# Fitting a nanobody to a RelE/ParE family toxin

How can a binder satisfy exposed backbone, which needs precisely placed hydrogen bonds, while also covering the greasy side chains of a neighboring helix? That is the problem at this site on a type II toxin-antitoxin system RelE/ParE family toxin from Actinomycetes. Every structure and binding effect here is predicted, not measured.

Target sequence: MPPQYLSASTGGGSLTSRRWRFYKTRNDKDVVREDLKSLGAGARAAILEAMKRVVRQEHMPYEQESVGNGLFAVRVFFADCTYRLLYSPVGSHDQVLLALHVINKKDRKLPKAAKDLAIERLKDWTVRD

Starting nanobody (VHH): QVQLVESGGGLVQTGGSLRLSCAASGRADSLYATGWFRQAPGKEREFVSSIMLIFNKTFYANSVKGRFTISRDNAKNTVYLQMNSLKAEDTAVYYCAAQNFVSKDPSRQEYYSYWGQGTQVTVSS

This is the structural model for those sequences.
């Protein structure tokens, strides 16, 4: 999925725009997009729509949660499941929300592992280039 | 909104030690990094030390490396600066500062969104 689908950039007179970027490995593998593709189409669409609301700060309070130490989740309820897209705001002149990992409710026995994977990916991002 | 409150400053003799504390309140769980800057009279504010909270990774200015140690207490939302082997040139107002987004350069003061009021450290002979 191209980043511009999730980008919000407005010219003069508007609030500073923010946009999504998806974490990619050092080998340019789009592992977060693969996480999204592993979900059903309905759940994936619901997550993408919630991400649009979050980046524009038009979300409901339940759609964003703090995981601590600057890590956040987009939280979506769909078809009796809870999905989380883990992300962090990353620094630049344009504010970027870096998507790190996607998990669902059936993975509740691995919430630490999912958090750890997101932290590992964020660490990799911070030390590159 | 985040509020930062420094404590632990004071007067100490050369070679002595002080421990500064920076307590964060409000949305402290949104903080990516907390650091210390200092400003001596007539000087520009300079980087001292920082910790990336999510990684527990520390950074130090060359002038304090080996003498100062930054640490954190997650349960209290507090970051500490242990200052040992203090010198006259360490005399300054020390400011706690925090980042609410991930950056690749912890020494840049413009990347810190929240600042405390400062605490005076004076090192005398």
């Amino acid at each position: 999925m191209p980043p511009q689908y999730l980008s919000a950039s407005t010219g003069g007179g508007s609030l500073t725009s923010r946009r999504w970027r998806f974490y990619k490995t050092r080998n340019d593998k789009d592992v977060v997009r693969e996480d999204l593709k592993s979900l059903g189409a309905g759940a994936r669409a619901a997550i993408l729509e919630a991400m649009k609301r979050v980046v524009r700060q038009e979300h409901m309070p339940y759609e964003q949660e703090s995981v601590g130490n600057g890590l956040f989740a987009v939280r979506v309820f769909f078809a009796d499941c809870t999905y989380r897209l883990l992300y962090s705001p990353v620094g630049s002149h344009d504010q970027v929300l870096l998507a790190l990992h996607v998990i669902n409710k059936k993975d509740r026995k691995l919430p630490k592992a999912a958090k750890d994977l997101a932290i590992e990916r964020l660490k990799d991002w911070t030390v590159r280039d | 909104q985040v509020q930062l409150v420094e404590s632990g400053g004071g007067l100490v003799q050369t070679g002595g030690s002080l421990r500064l504390s920076c307590a964060a309140s409000g949305r402290a769980d949104s903080l990516y990094a907390t650091g210390w800057f200092r400003q001596a009279p007539g000087k520009e504010r300079e980087f001292v030390s920082s910790i990336m909270l999510i990684f527990n990774k520390t950074f130090y200015a060359n002038s304090v490396k080996g003498r100062f140690t930054i640490s954190r207490d997650n349960a209290k939302n507090t970051v500490y600066l242990q200052m040992n082997s203090l010198k006259a040139e360490d005399t300054a107002v020390y400011y706690c500062a925090a980042q609410n987004f991930v950056s690749k350069d912890p020494s840049r003061q413009e990347y810190y969104s929240y600042w405390g009021q400062g605490t005076q450290v004076t090192v005398s002979s």

Numbering is sequential along each chain, with no antibody scheme. The binder's CDR1 loop lies along target Ser66 to Phe72, and CDR2 reaches the target helix around Leu122. CDR3 spans target Pro89 to Gly91 and the end of that helix. Each variant is built on the current lead, initially the starting design, and compared with it.

## 1. What comes of changing leucine 53 to tryptophan?

The variant underperforms in silico and is dropped. Either side chain at this CDR2 position rests against target Asn69, so the ring finds no new partner. Binder Asp29 also loses its backbone hydrogen bond with target Gly70, suggesting that the bulk disturbs CDR1.

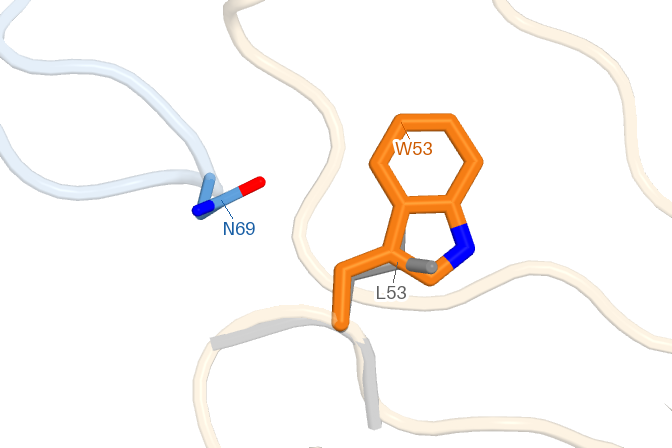
Leucine 53 to tryptophan beside target Asn69, with the old side chain gray, the new one orange and the target blue. Only one of the repeated predictions is pictured each time, with dashes for its possible hydrogen bonds; some don't hold up in repeat predictions, and the text doesn't count them.

## 2. How do arginine 27 to tyrosine, aspartate 29 to serine and phenylalanine 101 to leucine fare together?

They roughly match the current lead in silico and are not kept. In CDR1, Tyr27 settles against target Ser66 and Phe72, while Ser29 preserves the aspartate's hydrogen bonds. In CDR3, Leu101 trades target Val90 for Gln95. Gains and losses may cancel, or each edit may matter little.

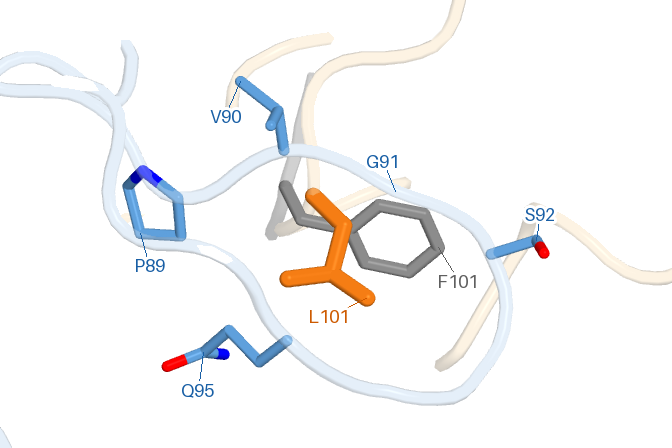
Phenylalanine 101 to leucine, with target Pro89, Val90, Gly91 and Gln95.

## 3. What does lysine 104 to leucine do?

It underperforms by a wide margin in silico, so lysine stays. This CDR3 lysine hydrogen-bonds to the backbone of target Trp125 and Arg128. Leucine touches target Thr126 and Asp129 but cannot make those bonds, and binder Val102 also loses contact with target Trp125. Exposed carbonyls at the helix end probably favor a positively charged donor.

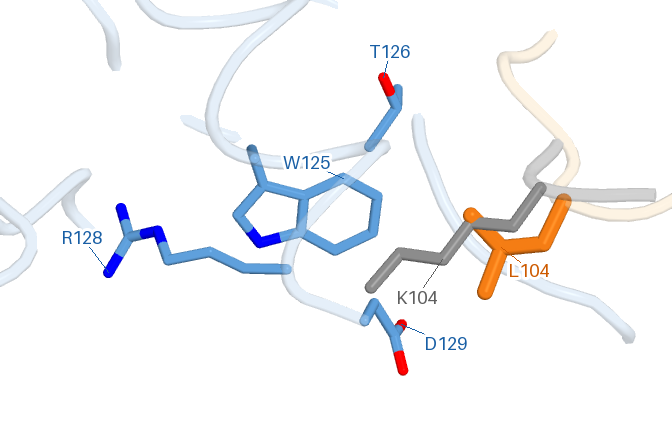
Lysine 104 to leucine, with target Trp125, Thr126, Arg128 and Asp129.

## 4. What about tyrosine 32 to proline, phenylalanine 55 to histidine and phenylalanine 101 to arginine?

In silico, this combination underperforms, and it is set aside. Binder His55 retains only target Lys123 from the phenylalanine's broad helix contact, while binder Arg101 adds a hydrogen bond to target Gly91. Binder Asp29 loses its hydrogen bonds to the target, perhaps because proline reshapes CDR1, though no single edit can be blamed.

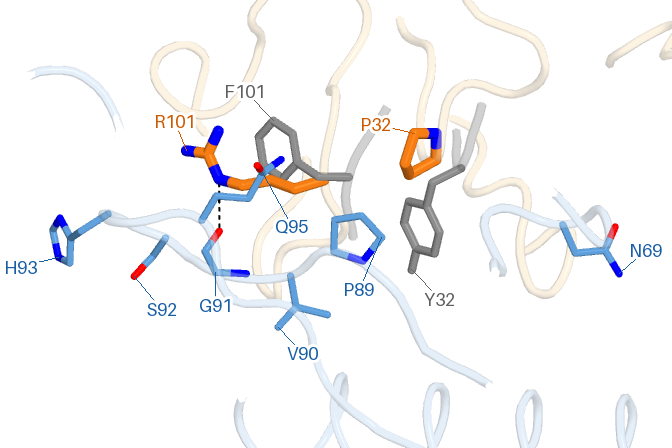
Phenylalanine 101 to arginine and tyrosine 32 to proline, with target Asn69 and Pro89 through His93.

## 5. Does isoleucine 54 to leucine make a difference?

The variant performs about level with the current lead in silico, and isoleucine remains. In CDR2, leucine still meets target Asn69 and Ile119 but gives up Leu122. That contact appears dispensable for a side chain of this size and greasiness.

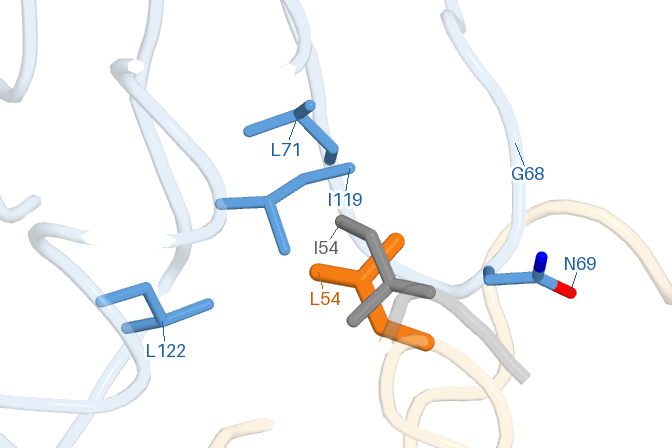
Isoleucine 54 to leucine, with target Asn69, Ile119 and Leu122.

## 6. What follows from aspartate 29 to asparagine, serine 30 to arginine and isoleucine 54 to phenylalanine?

The variant underperforms severely in silico and is discarded. The original residues all meet the target stretch from Ser66 to Phe72, but the edited binder cannot be placed reliably, so its contacts are unknown. Crowding by the larger side chains is one possibility.

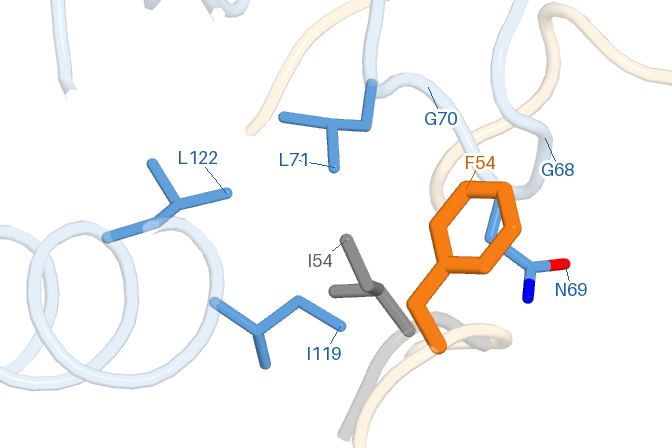
Isoleucine 54 to phenylalanine, overlaid on the current lead's pose near target Asn69, Leu71, Ile119 and Leu122.

## 7. How does serine 30 to isoleucine compare?

It outperforms the current lead in silico and takes its place. Both residues at this CDR1 position touch target Phe72, but a branched hydrocarbon probably suits the aromatic ring better than a small hydroxyl group does. The gain comes even though binder Ile54 loses touch with target Leu122.

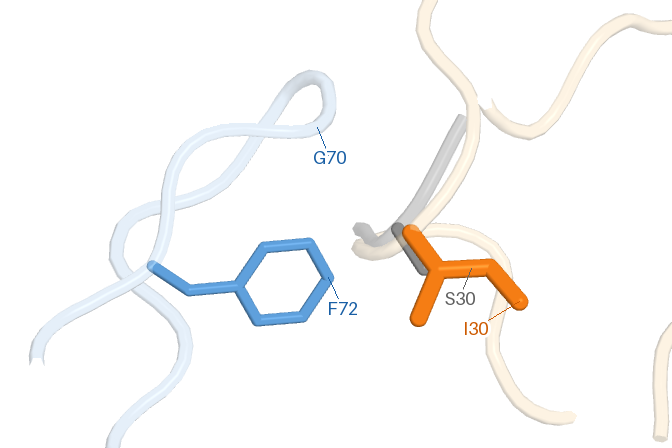
Serine 30 to isoleucine, with target Gly70 and Phe72.

## 8. What happens with tyrosine 32 to threonine, isoleucine 54 to lysine and tyrosine 111 to asparagine?

Together they underperform in silico, and none is kept. Binder Thr32 gains contact with target Gly70, but Asn111 in CDR3 only grazes target Ser92, where tyrosine rests. Binder Lys54 loses target Leu71 and brings a charge near hydrophobic Ile119, a plausible cost that this variant does not isolate.

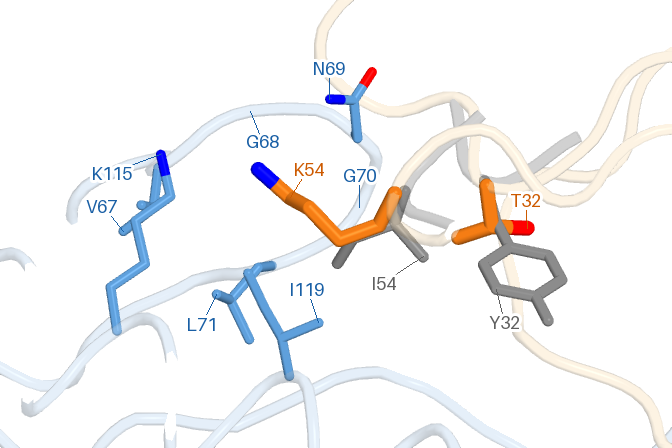
Isoleucine 54 to lysine and tyrosine 32 to threonine, with target Asn69, Gly70, Leu71 and Ile119.

## 9. What is the effect of isoleucine 54 to tryptophan?

This edit greatly underperforms in silico and is rejected. Isoleucine nestles among target Asn69, Leu71 and Ile119, whereas the tryptophan variant has no trustworthy modelled position. Since leucine is tolerated here, the space is probably too tight for a large, rigid ring.

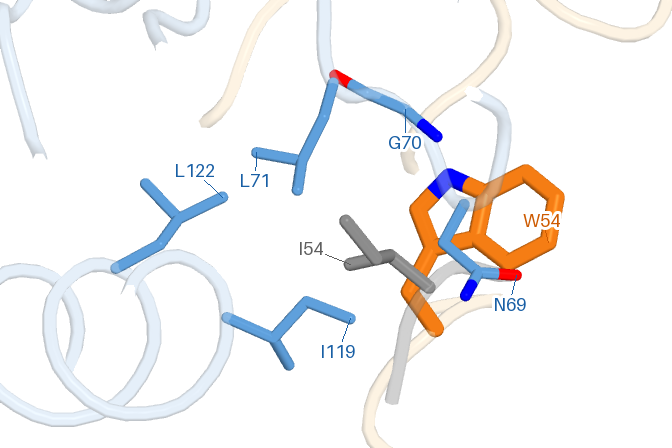
Isoleucine 54 to tryptophan, with target Asn69, Leu71, Ile119 and Leu122.

## 10. What does valine 102 to alanine do?

The variant outperforms in silico and becomes the current lead. Alanine keeps this CDR3 position's backbone hydrogen bonds with target Pro89 and Gly91, while shedding valine's contacts with target Val90, Leu122 and Trp125. Neighboring binder Phe101 picks up target Val90. A smaller side chain may let the loop seat more comfortably, although the contacts alone do not explain the gain.

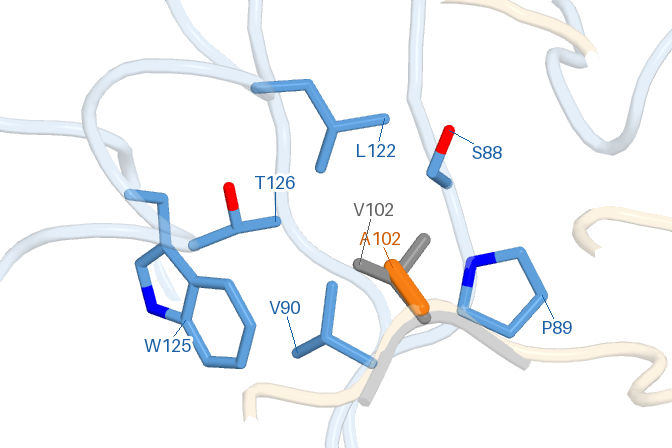
Valine 102 to alanine, with target Pro89, Val90, Leu122 and Trp125.

## 11. How does phenylalanine 55 to leucine fare?

Leucine underperforms in silico, so phenylalanine stays. The CDR2 ring spreads across target Ile119, Leu122, Lys123 and Thr126, of which leucine reaches only Lys123. Binder Tyr32 gains contact with target Leu122, apparently without compensating. The helix seems to favor a broad nonpolar face, which also fits histidine's reduced reach earlier.

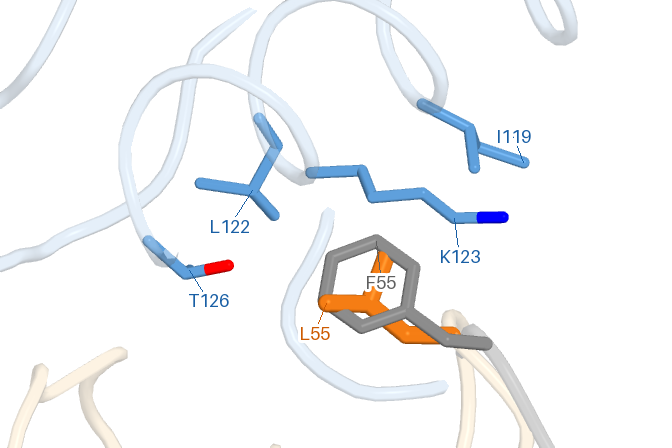
Phenylalanine 55 to leucine, with target Ile119, Leu122, Lys123 and Thr126.

## 12. What results from isoleucine 30 to leucine, isoleucine 54 to methionine and asparagine 100 to tryptophan?

The set underperforms in silico and is dropped. Binder Leu30 still meets target Phe72, binder Met54 adds target Gly70 and Leu122, and Trp100 in CDR3 lies against target Pro2, Pro3 and Pro89, where asparagine makes little contact. The wider interface leaves the loss unexplained.

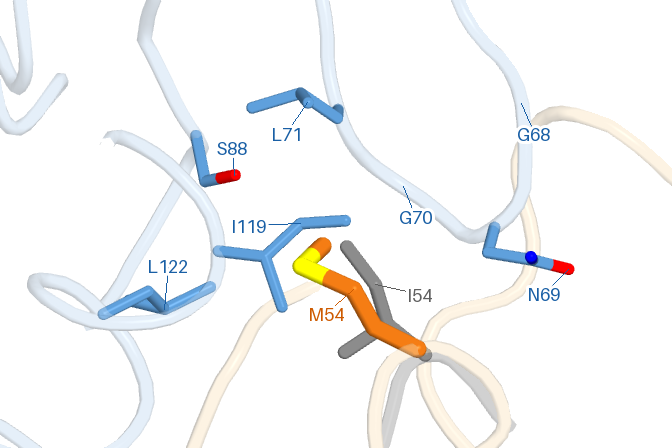
Isoleucine 54 to methionine, with target Asn69, Gly70, Leu71, Ile119 and Leu122.

## 13. What about leucine 31 to isoleucine, tyrosine 32 to phenylalanine and methionine 52 to arginine?

This variant outperforms in silico, and all its edits pass into the current lead. In CDR2, Arg52 hydrogen-bonds to target Thr126, whereas methionine has no lasting contact. In CDR1, Phe32 sits against target Leu122, which tyrosine only brushes, and position 31 still just skims target Asn69 and Gly70. Both the new bond and the nonpolar contact may help, but their shares cannot be separated.

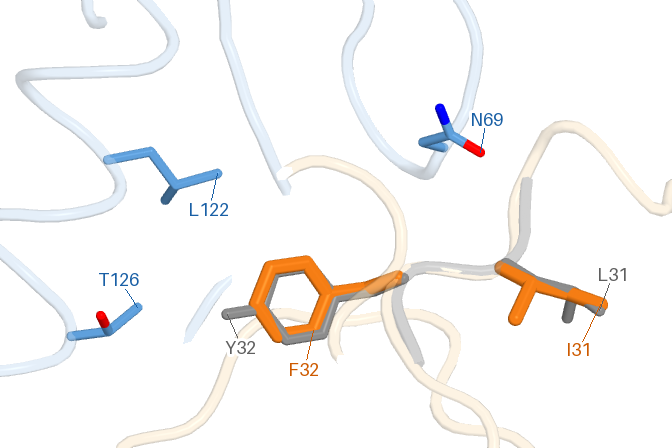
Tyrosine 32 to phenylalanine and leucine 31 to isoleucine, with target Asn69, Leu122 and Thr126.

## 14. What comes of changing serine 113 to proline?

Performance in silico is essentially unchanged, and serine remains. Neither residue at this CDR3 position engages the target consistently, and the loop seems to tolerate proline's stiffer backbone.

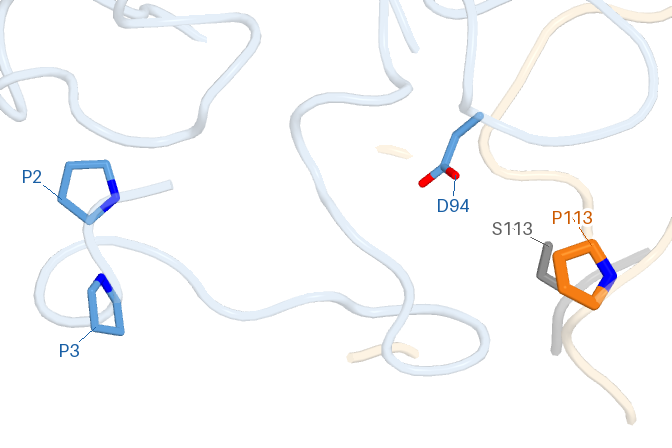
Serine 113 to proline, with target Pro2, Pro3 and Asp94.

## 15. How do phenylalanine 101 to threonine, lysine 104 to phenylalanine and serine 113 to leucine compare?

In silico they underperform heavily, and none is adopted. No dependable arrangement of the complex emerges. These CDR3 edits remove both the ring lying along target Pro89 to Ser92 and the amine that bonds to the helix end. Losing the amine is a likely contributor, given the earlier result for leucine at binder position 104.

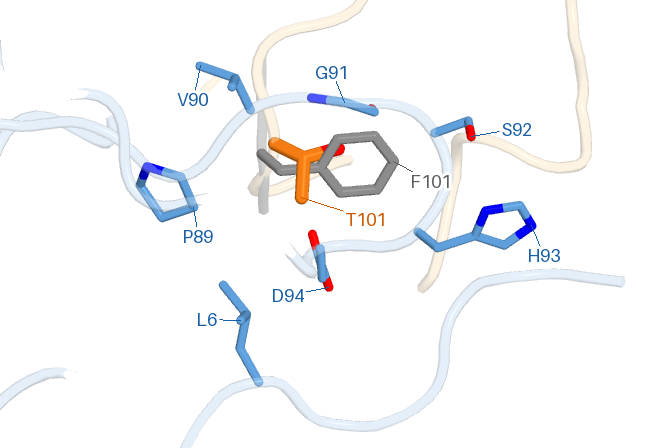
Phenylalanine 101 to threonine, overlaid on the current lead's pose near target Pro89 through Asp94.

## 16. What is the effect of tyrosine 111 to isoleucine?

The variant roughly ties the current lead in silico and is not carried forward. Isoleucine loses the CDR3 tyrosine's contact with target Ser92, which therefore seems to add little to predicted binding.

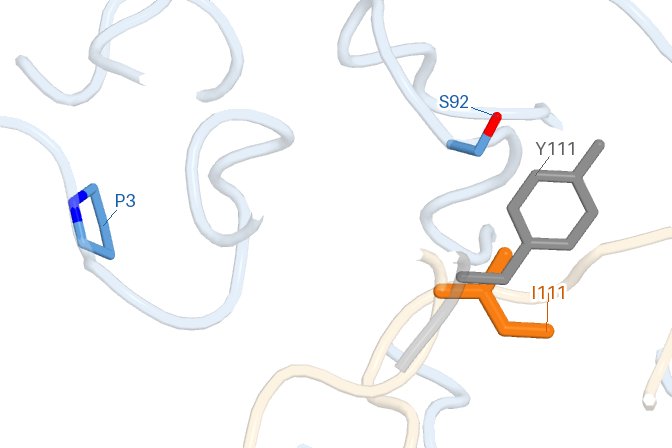
Tyrosine 111 to isoleucine, with target Pro3 and Ser92.

## The resulting design and what the target favors

The best design overall is variant 13, which far outperforms the start in silico. It carries serine 30 to isoleucine, leucine 31 to isoleucine, tyrosine 32 to phenylalanine, methionine 52 to arginine and valine 102 to alanine.

Final sequence: QVQLVESGGGLVQTGGSLRLSCAASGRADIIFATGWFRQAPGKEREFVSSIRLIFNKTFYANSVKGRFTISRDNAKNTVYLQMNSLKAEDTAVYYCAAQNFASKDPSRQEYYSYWGQGTQVTVSS

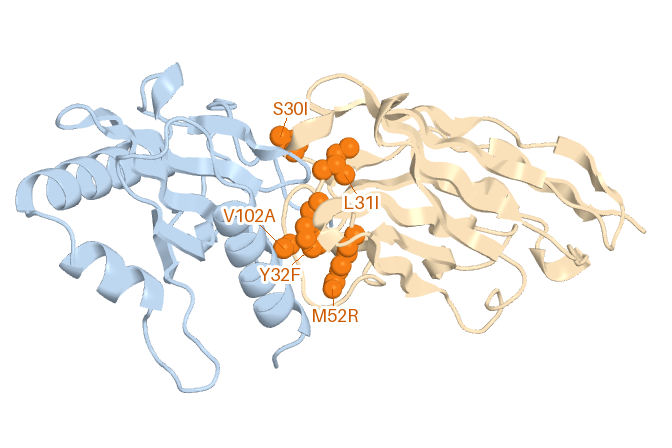
The whole final complex, with the target pale blue, the binder pale orange and side chains that differ from the start as orange spheres.

The predictions favor a binder that pairs backbone with backbone, from position 29 to target Asn69 and Gly70, and from position 102 to target Pro89 and Gly91. At 102, small alanine is preferred to valine. They also favor lysine at binder position 104, donating hydrogen bonds to the end of the target helix.

Around these polar anchors, the predictions favor nonpolar side chains of matched size: isoleucine at binder position 30 against target Phe72, isoleucine or leucine at 54 beside target Ile119, and phenylalanine at 55 across the helix. Binder Phe32 and Arg52 are supported only as a group with Ile31. Binder Phe101 covers the target's Pro89 stretch, though leucine there is tolerated in one combination.

The predictions argue against tryptophan at binder position 53 or 54, a smaller side chain at 55, and a hydrophobic replacement at 104. Extra contact alone is no guarantee of stronger predicted binding.